# Designing a nanobody against a WXG100 family protein

The target is a WXG100 family type VII secretion target from Lachnospiraceae.

Target sequence: MIMAANSQLSMTYADMEKEIAKLKNFMSTFETTTSKMTSSVNMLCDNWKAQASPVYRADYTKLAKNFTQTKTVVDQLIKSTEKYIADMQKLDQAYSKSKVQ

Starting nanobody, numbered sequentially along the chain: QVQLQESGGGLVQAGGSLRLSCAASGNTSDLFASGWYRQAPGKERELVASIGSYGSTNYADSVKGRFTISRDNAKNTVYLQMNSLKPEDTAVYYCAASEDFLAITSGGPADDDAYWGQGTQVTVSS

Structure prediction before any mutation:
Amino acid sequence: MIMAANSQLSMTYADMEKEIAKLKNFMSTFETTTSKMTSSVNMLCDNWKAQASPVYRADYTKLAKNFTQTKTVVDQLIKSTEKYIADMQKLDQAYSKSKVQ
Amino acid sequence: QVQLQESGGGLVQAGGSLRLSCAASGNTSDLFASGWYRQAPGKERELVASIGSYGSTNYADSVKGRFTISRDNAKNTVYLQMNSLKPEDTAVYYCAASEDFLAITSGGPADDDAYWGQGTQVTVSS
């Protein structure tokens, strides 16, 4: 009974922590990819003296703000989920202590 | 408001090592990238190394393999470990941090909203 309930709770929080770790790794890759993309766009715009270069740079700059906003939203999700897990673990531990004689 | 404080600069002989620290204080929760810049006399400020909030790193070609950027989130501190120092590494080193991570991590100048430290002098003698 207690081992089964503990196993279910542990797997639930462990599964959530595992998905948070995956998301953090995806965010690290997102940082690298968007940084390299921005560097490449800047190189193209700096070396392509054609007529459209200033317009293309401006369009990319608008797009790049979405990368920063994406990071903000995902960061808020991660932090909120980490807080939820920490709060629930504290509650579970307090409840377990109140049941122990 | 965010305040950045550099430390660890000084005089060192060529081939030596220094470790710079950049401690952040204030409302740091929205900083998504930090970096070390340097400016030698008569030269433009250049990015040396950057680190994103999820751990991506970038280095100037001139320092790859010799410098390592790292972060201690518990202390809100970013470090630059500088090994195999050369006289051409002599500069004032500035810490920067930004809510717009691409302003730092893409290797360009930081945006207008970046936070800067006051700088720490690194001098490498031959």

All structures here are modeled rather than measured, so read every effect on binding as a prediction.

## Y54H, G55R and S106N

Problem: How do Y54H and G55R in CDR2, with S106N in CDR3, affect the starting nanobody?

Solution: They are predicted to destabilize the complex greatly, leaving no reliable pose. Y54 originally lies against target K24, M27, S28, E31, K71 and I78 and hydrogen-bonds to D75, a span histidine may be too small to cover. G55 only grazes the target, while S106 meets target T38 and S39. The starting sequence remains the working design.

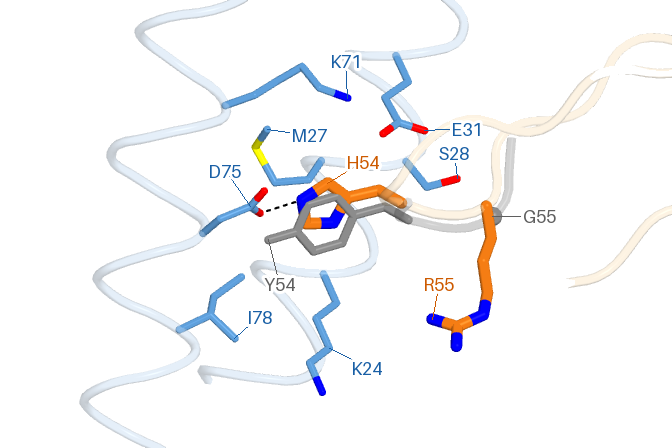
Y54H and G55R near target M27, E31 and D75, with old side chains gray, new ones orange and target residues blue. These views use one predicted model apiece and draw its polar contacts as dashes; the text follows the consensus of the predictions, so the two can differ.

## G55L and S56G

Problem: What follows from G55L and S56G in CDR2?

Solution: The pair is expected to enhance affinity and is carried forward. Position 56 gives up its side-chain hydrogen bond to target E31 but keeps its backbone bond, and the L55 backbone now bonds to E31 too. Binder T57 and N58 gain bonds to target T32 and S35, although T105 loses its bond to S35. The loop may fit the helix better overall.

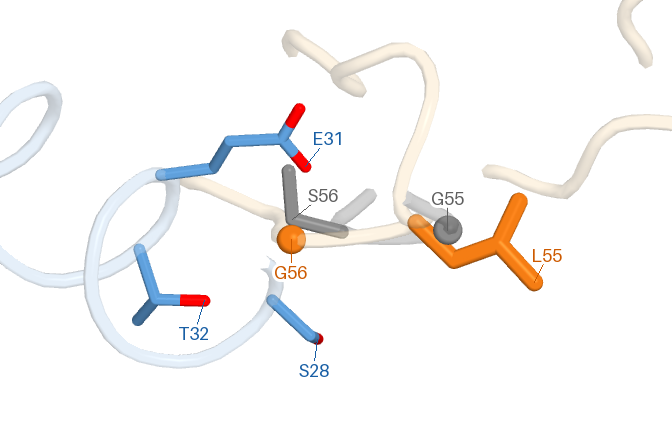
S56G and G55L beside target S28, E31 and T32.

## D100L and L102R

Problem: How does CDR3 respond to D100L and L102R?

Solution: Binding is predicted to be severely impaired, so both are dropped. Leucine cannot reproduce the hydrogen bond from D100 to target T68, and arginine brings a charge where L102 touches nonpolar target A64. Either could explain the lack of a dependable pose.

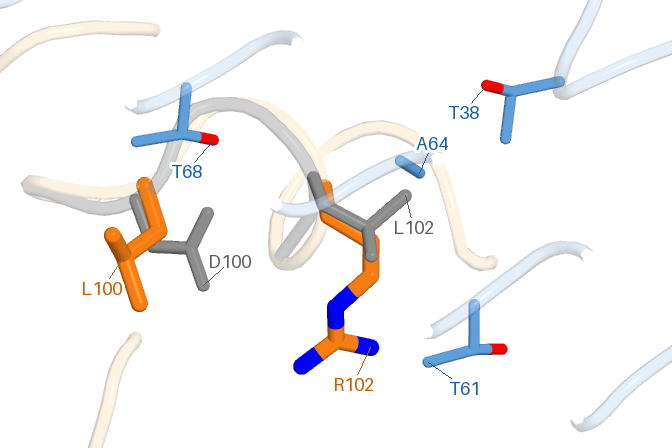
L102R and D100L overlaid on the earlier pose, near target A64 and T68.

## S53Y and Y54L

Problem: What happens with S53Y and Y54L in CDR2?

Solution: Expect them to hurt badly; the working design stands. No convincing pose emerges. Tyrosine may crowd the spot where the S53 backbone bonds to target E31, while L54 has neither the broad ring of Y54 nor its hydroxyl for target D75.

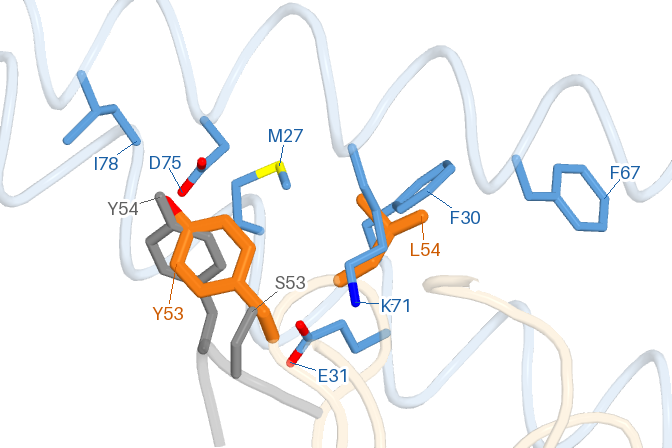
Y54L and S53Y overlaid on the earlier pose, near target M27, E31 and D75.

## D30G and T57H

Problem: What is the effect of D30G in CDR1 with T57H in CDR2?

Solution: This variant is predicted to stabilize the complex and becomes the working design. Position 30 has no lasting target contact before or after, and H57 keeps the backbone bond to target T32. Elsewhere, binder F32 reaches target T68, and S50 bonds to target S35 as N58 loses a bond there. These shifts do not clearly explain the gain.

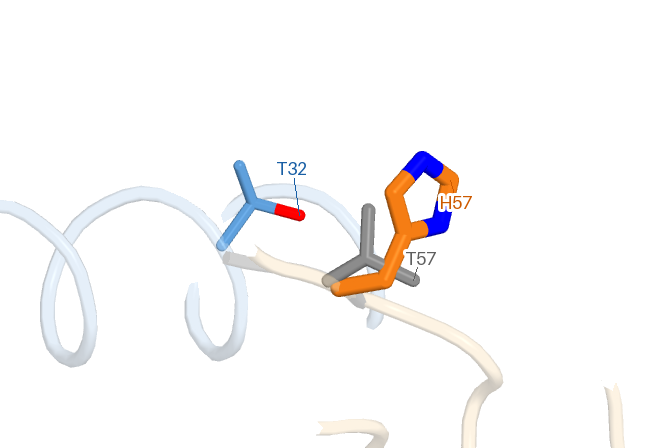
T57H beside target T32.

## G56K and G108T

Problem: How does the design fare with G56K in CDR2 and G108T in CDR3?

Solution: Affinity is expected to fall sharply, and neither is kept. The G56 backbone bonds to target S28 and E31, and that of G108 to target D46. The variant has no trustworthy pose, perhaps because added side chains obstruct these close approaches.

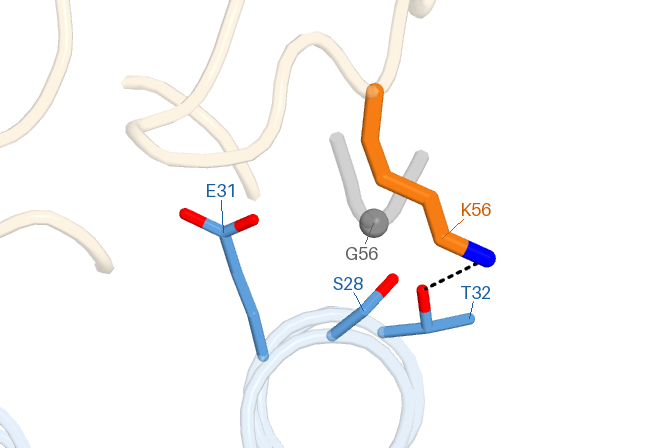
G56K near target S28, E31 and T32.

## G52A and S106A

Problem: What do G52A in CDR2 and S106A in CDR3 do?

Solution: They are predicted to impair binding heavily and are discarded. G52 only skims target E31 and K71, and S106 bonds to target N42 through its backbone, which alanine could also do. The contacts leave the loss of a reliable pose unexplained.

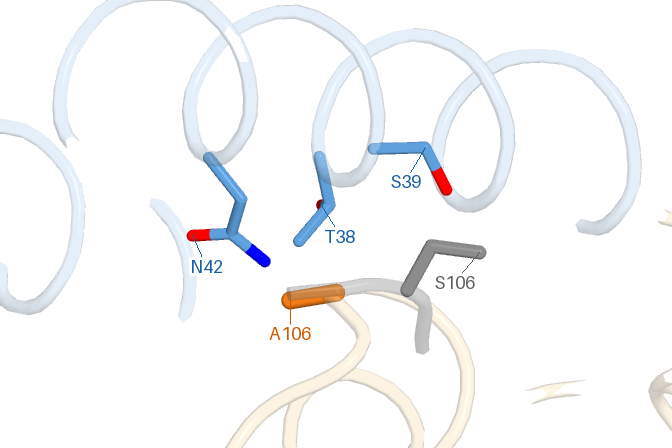
S106A overlaid on the earlier pose, near target T38, S39 and N42.

## G52L, Y54F and F101N

Problem: What results from G52L and Y54F in CDR2 with F101N in CDR3?

Solution: Strong destabilization is predicted, with no credible pose, so the working design stays. F54 lacks the hydroxyl that bonds to target D75, and N101 removes the ring resting against target T34 and F67. Leucine also adds bulk at position 52, and the effects cannot be separated.

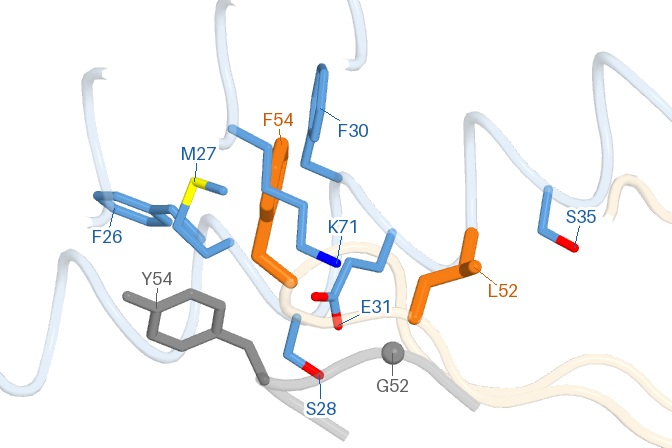
Y54F and G52L overlaid on the earlier pose, near target M27, E31 and K71.

## G56D, G107T and G108A

Problem: How do G56D in CDR2 and G107T and G108A in CDR3 affect the complex?

Solution: They are expected to hurt greatly and are set aside. These glycines make backbone bonds to target S28 and E31 (G56), N42 (G107) and D46 (G108). No dependable pose remains, possibly because the loops need glycine's compactness and flexibility.

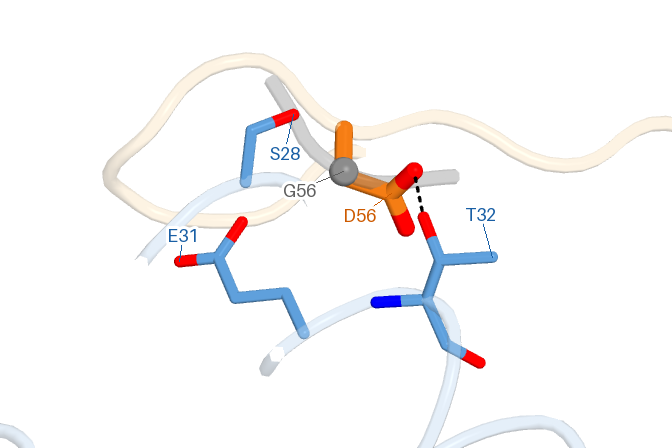
G56D near target S28, E31 and T32.

## F32Y and L102Y

Problem: What comes of F32Y in CDR1 and L102Y in CDR3?

Solution: Predicted binding is essentially unchanged, and the variant is not adopted. Y102 keeps leucine's contacts with target T38, T61 and A64 and adds a hydrogen bond to T61. Y32 still touches target K71 but loses the backbone bond to it, along with contact with T68 and T72. Gains and losses may cancel.

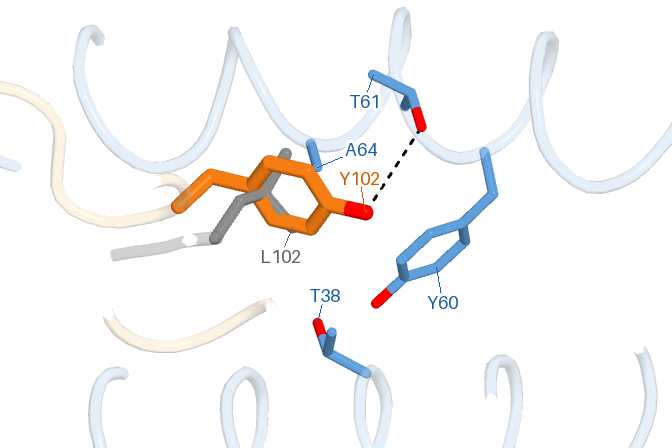
L102Y near target T38, T61 and A64.

## A33T, G56R and F101D

Problem: What is the outcome of A33T, G56R and F101D, one in each CDR?

Solution: A steep reduction in affinity is expected, so none is retained. A33 has no steady contact to lose. However, arginine may crowd the G56 backbone bonds to target S28 and E31, and aspartate puts a charge where F101 meets target T34 and F67. The model finds no reliable pose.

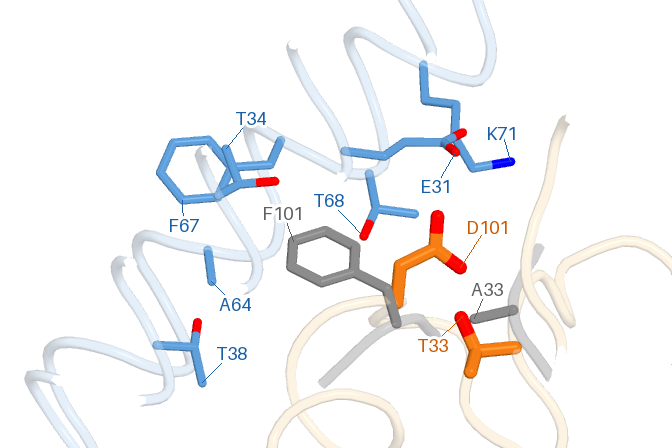
F101D and A33T near target T34, F67 and K71.

## F32Q, H57T and T105I

Problem: What happens with F32Q in CDR1, H57T in CDR2 and T105I in CDR3?

Solution: Together they are predicted to improve binding, giving a new working design. Q32 stays against target K71 and, unlike phenylalanine, uses its side chain to hydrogen-bond to target T72 and the T68 backbone. Position 105 moves from target T38 to T34 and S35, where isoleucine offers more nonpolar surface. The restored T57 keeps the backbone bond to target T32, and the F101 backbone gains one to target T68. No single mutation can be credited.

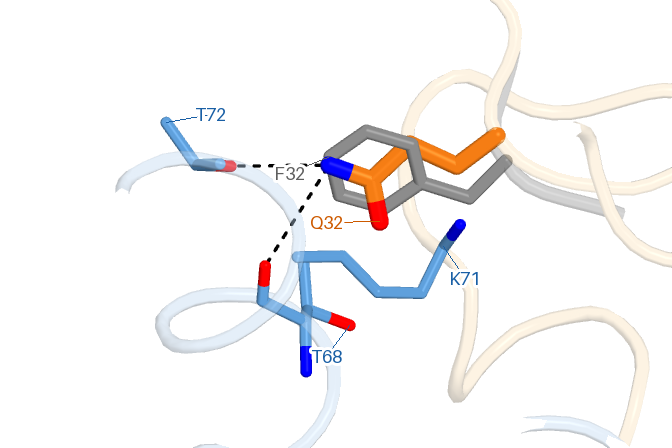
F32Q beside target T68, K71 and T72.

## L55I, N58Y and F101M

Problem: How do L55I and N58Y in CDR2 combine with F101M in CDR3?

Solution: The complex is predicted to be far less stable, and the variant is dropped. Tyrosine may not fit where N58 bonds to target S35 and S39, and methionine lacks the flat ring that F101 sets against target E31, F67, T68 and K71. Without a convincing pose, the fate of position 55's backbone bond to E31 is unknown.

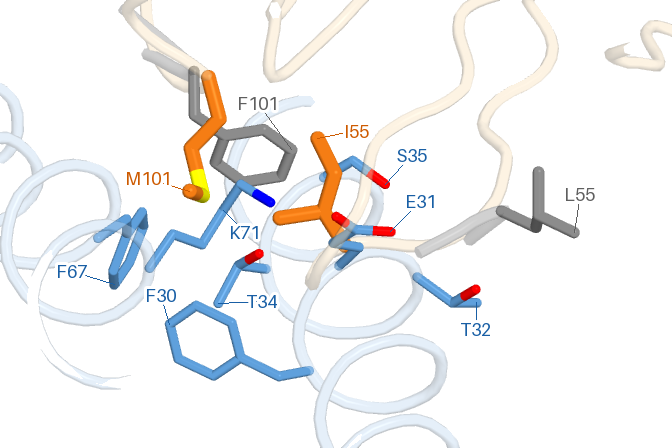
F101M and L55I overlaid on the earlier pose, near target E31, F67 and K71.

## N58Q and F101H

Problem: What do N58Q in CDR2 and F101H in CDR3 change?

Solution: They are expected to reduce affinity drastically and are not kept. Glutamine's extra length may misplace the amide that bonds to target S35 and S39, while histidine offers target F67 a smaller, more polar ring. No trustworthy pose is found.

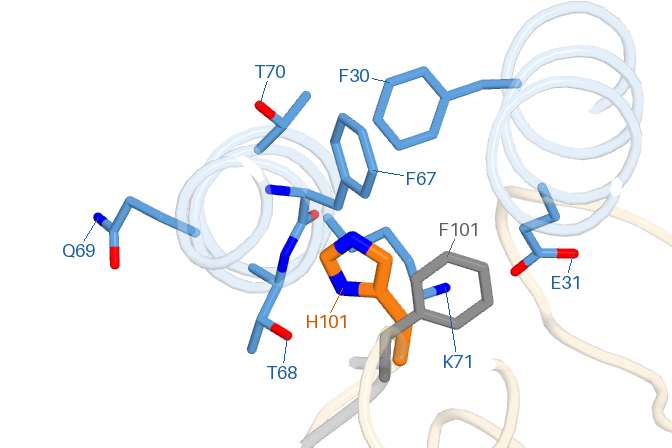
F101H overlaid on the earlier pose, near target F67, T68 and K71.

## L55K, G56K and N58D

Problem: How does CDR2 respond to L55K, G56K and N58D?

Solution: Binding is predicted to be much impaired, so the working design holds. Positions 55 and 56 lose their backbone bonds to target E31, despite lysine's complementary charge. D58 lets go of target S35, K36 and S39, and T57 loses its bond to target T32. This stretch seems to depend more on fit than on charge pairing.

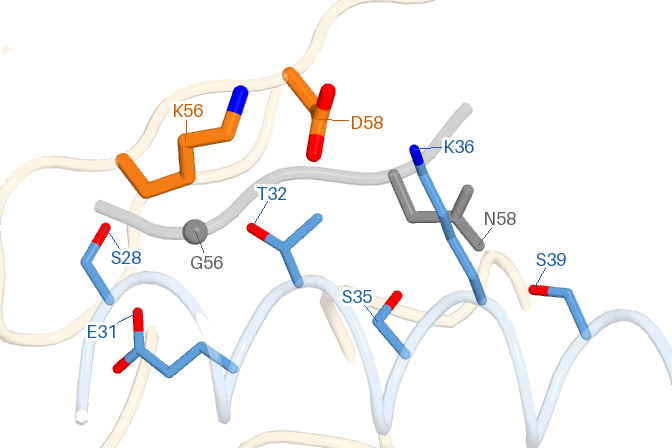
G56K and N58D near target E31, S35 and S39.

## Q32L, L55D and I105G

Problem: What follows from Q32L in CDR1, L55D in CDR2 and I105G in CDR3?

Solution: This variant is expected to hurt and is not adopted. L32 loses glutamine's bonds to target T68 and T72 and only brushes that patch. G105 trades contact with target T34 and S35 for a backbone bond to S39, while D55 keeps the backbone bond to target E31. Binder F101 also loses its hold on target F67 and T68, which may contribute.

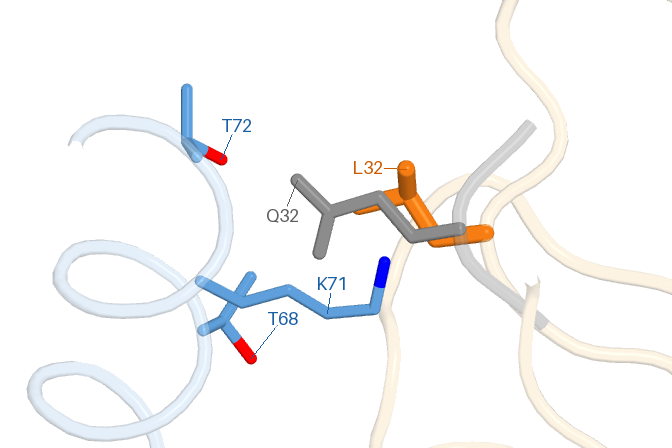
Q32L beside target T68, K71 and T72.

## The best design and what the target favors

The best design carries D30G, F32Q, G55L, S56G and T105I. It is predicted to bind far better than the starting nanobody, with a confidently modeled interface.

Final sequence: QVQLQESGGGLVQAGGSLRLSCAASGNTSGLQASGWYRQAPGKERELVASIGSYLGTNYADSVKGRFTISRDNAKNTVYLQMNSLKPEDTAVYYCAASEDFLAIISGGPADDDAYWGQGTQVTVSS

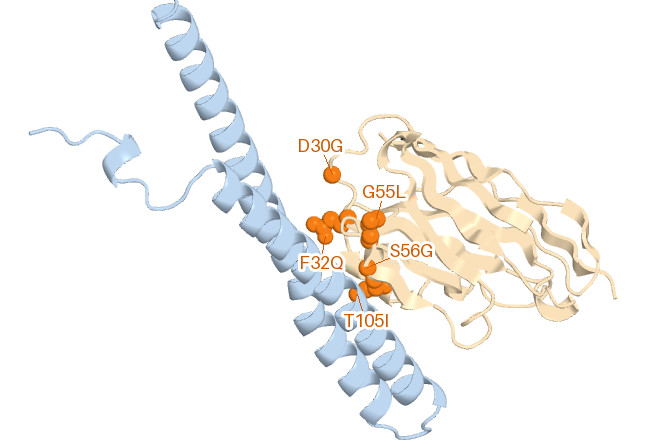
The final complex, with the target pale blue, the binder pale orange and side chains that differ from the start as orange spheres.

The predictions favor a CDR2 that hugs the target helix, with the backbone of binder positions 53 to 56 bonding to target E31 and that of 57 to target T32. They favor tyrosine at 54 to cover target M27 and I78 and bond to D75, glycine at 56, and asparagine at 58 for target S35 and S39.

In CDR3, they favor aspartate at 100 for target T68, phenylalanine at 101 against target F67 and K71, leucine or tyrosine at 102 near target A64, and isoleucine at 105 against target T34 and S35. In CDR1, glutamine at 32 suits target T68 and T72.

The predictions argue against replacing Y54, N58 or F101, putting a charge at 56, or adding side chains to G52, G107 or G108. Because every variant combines mutations, these preferences are inferences rather than isolated effects.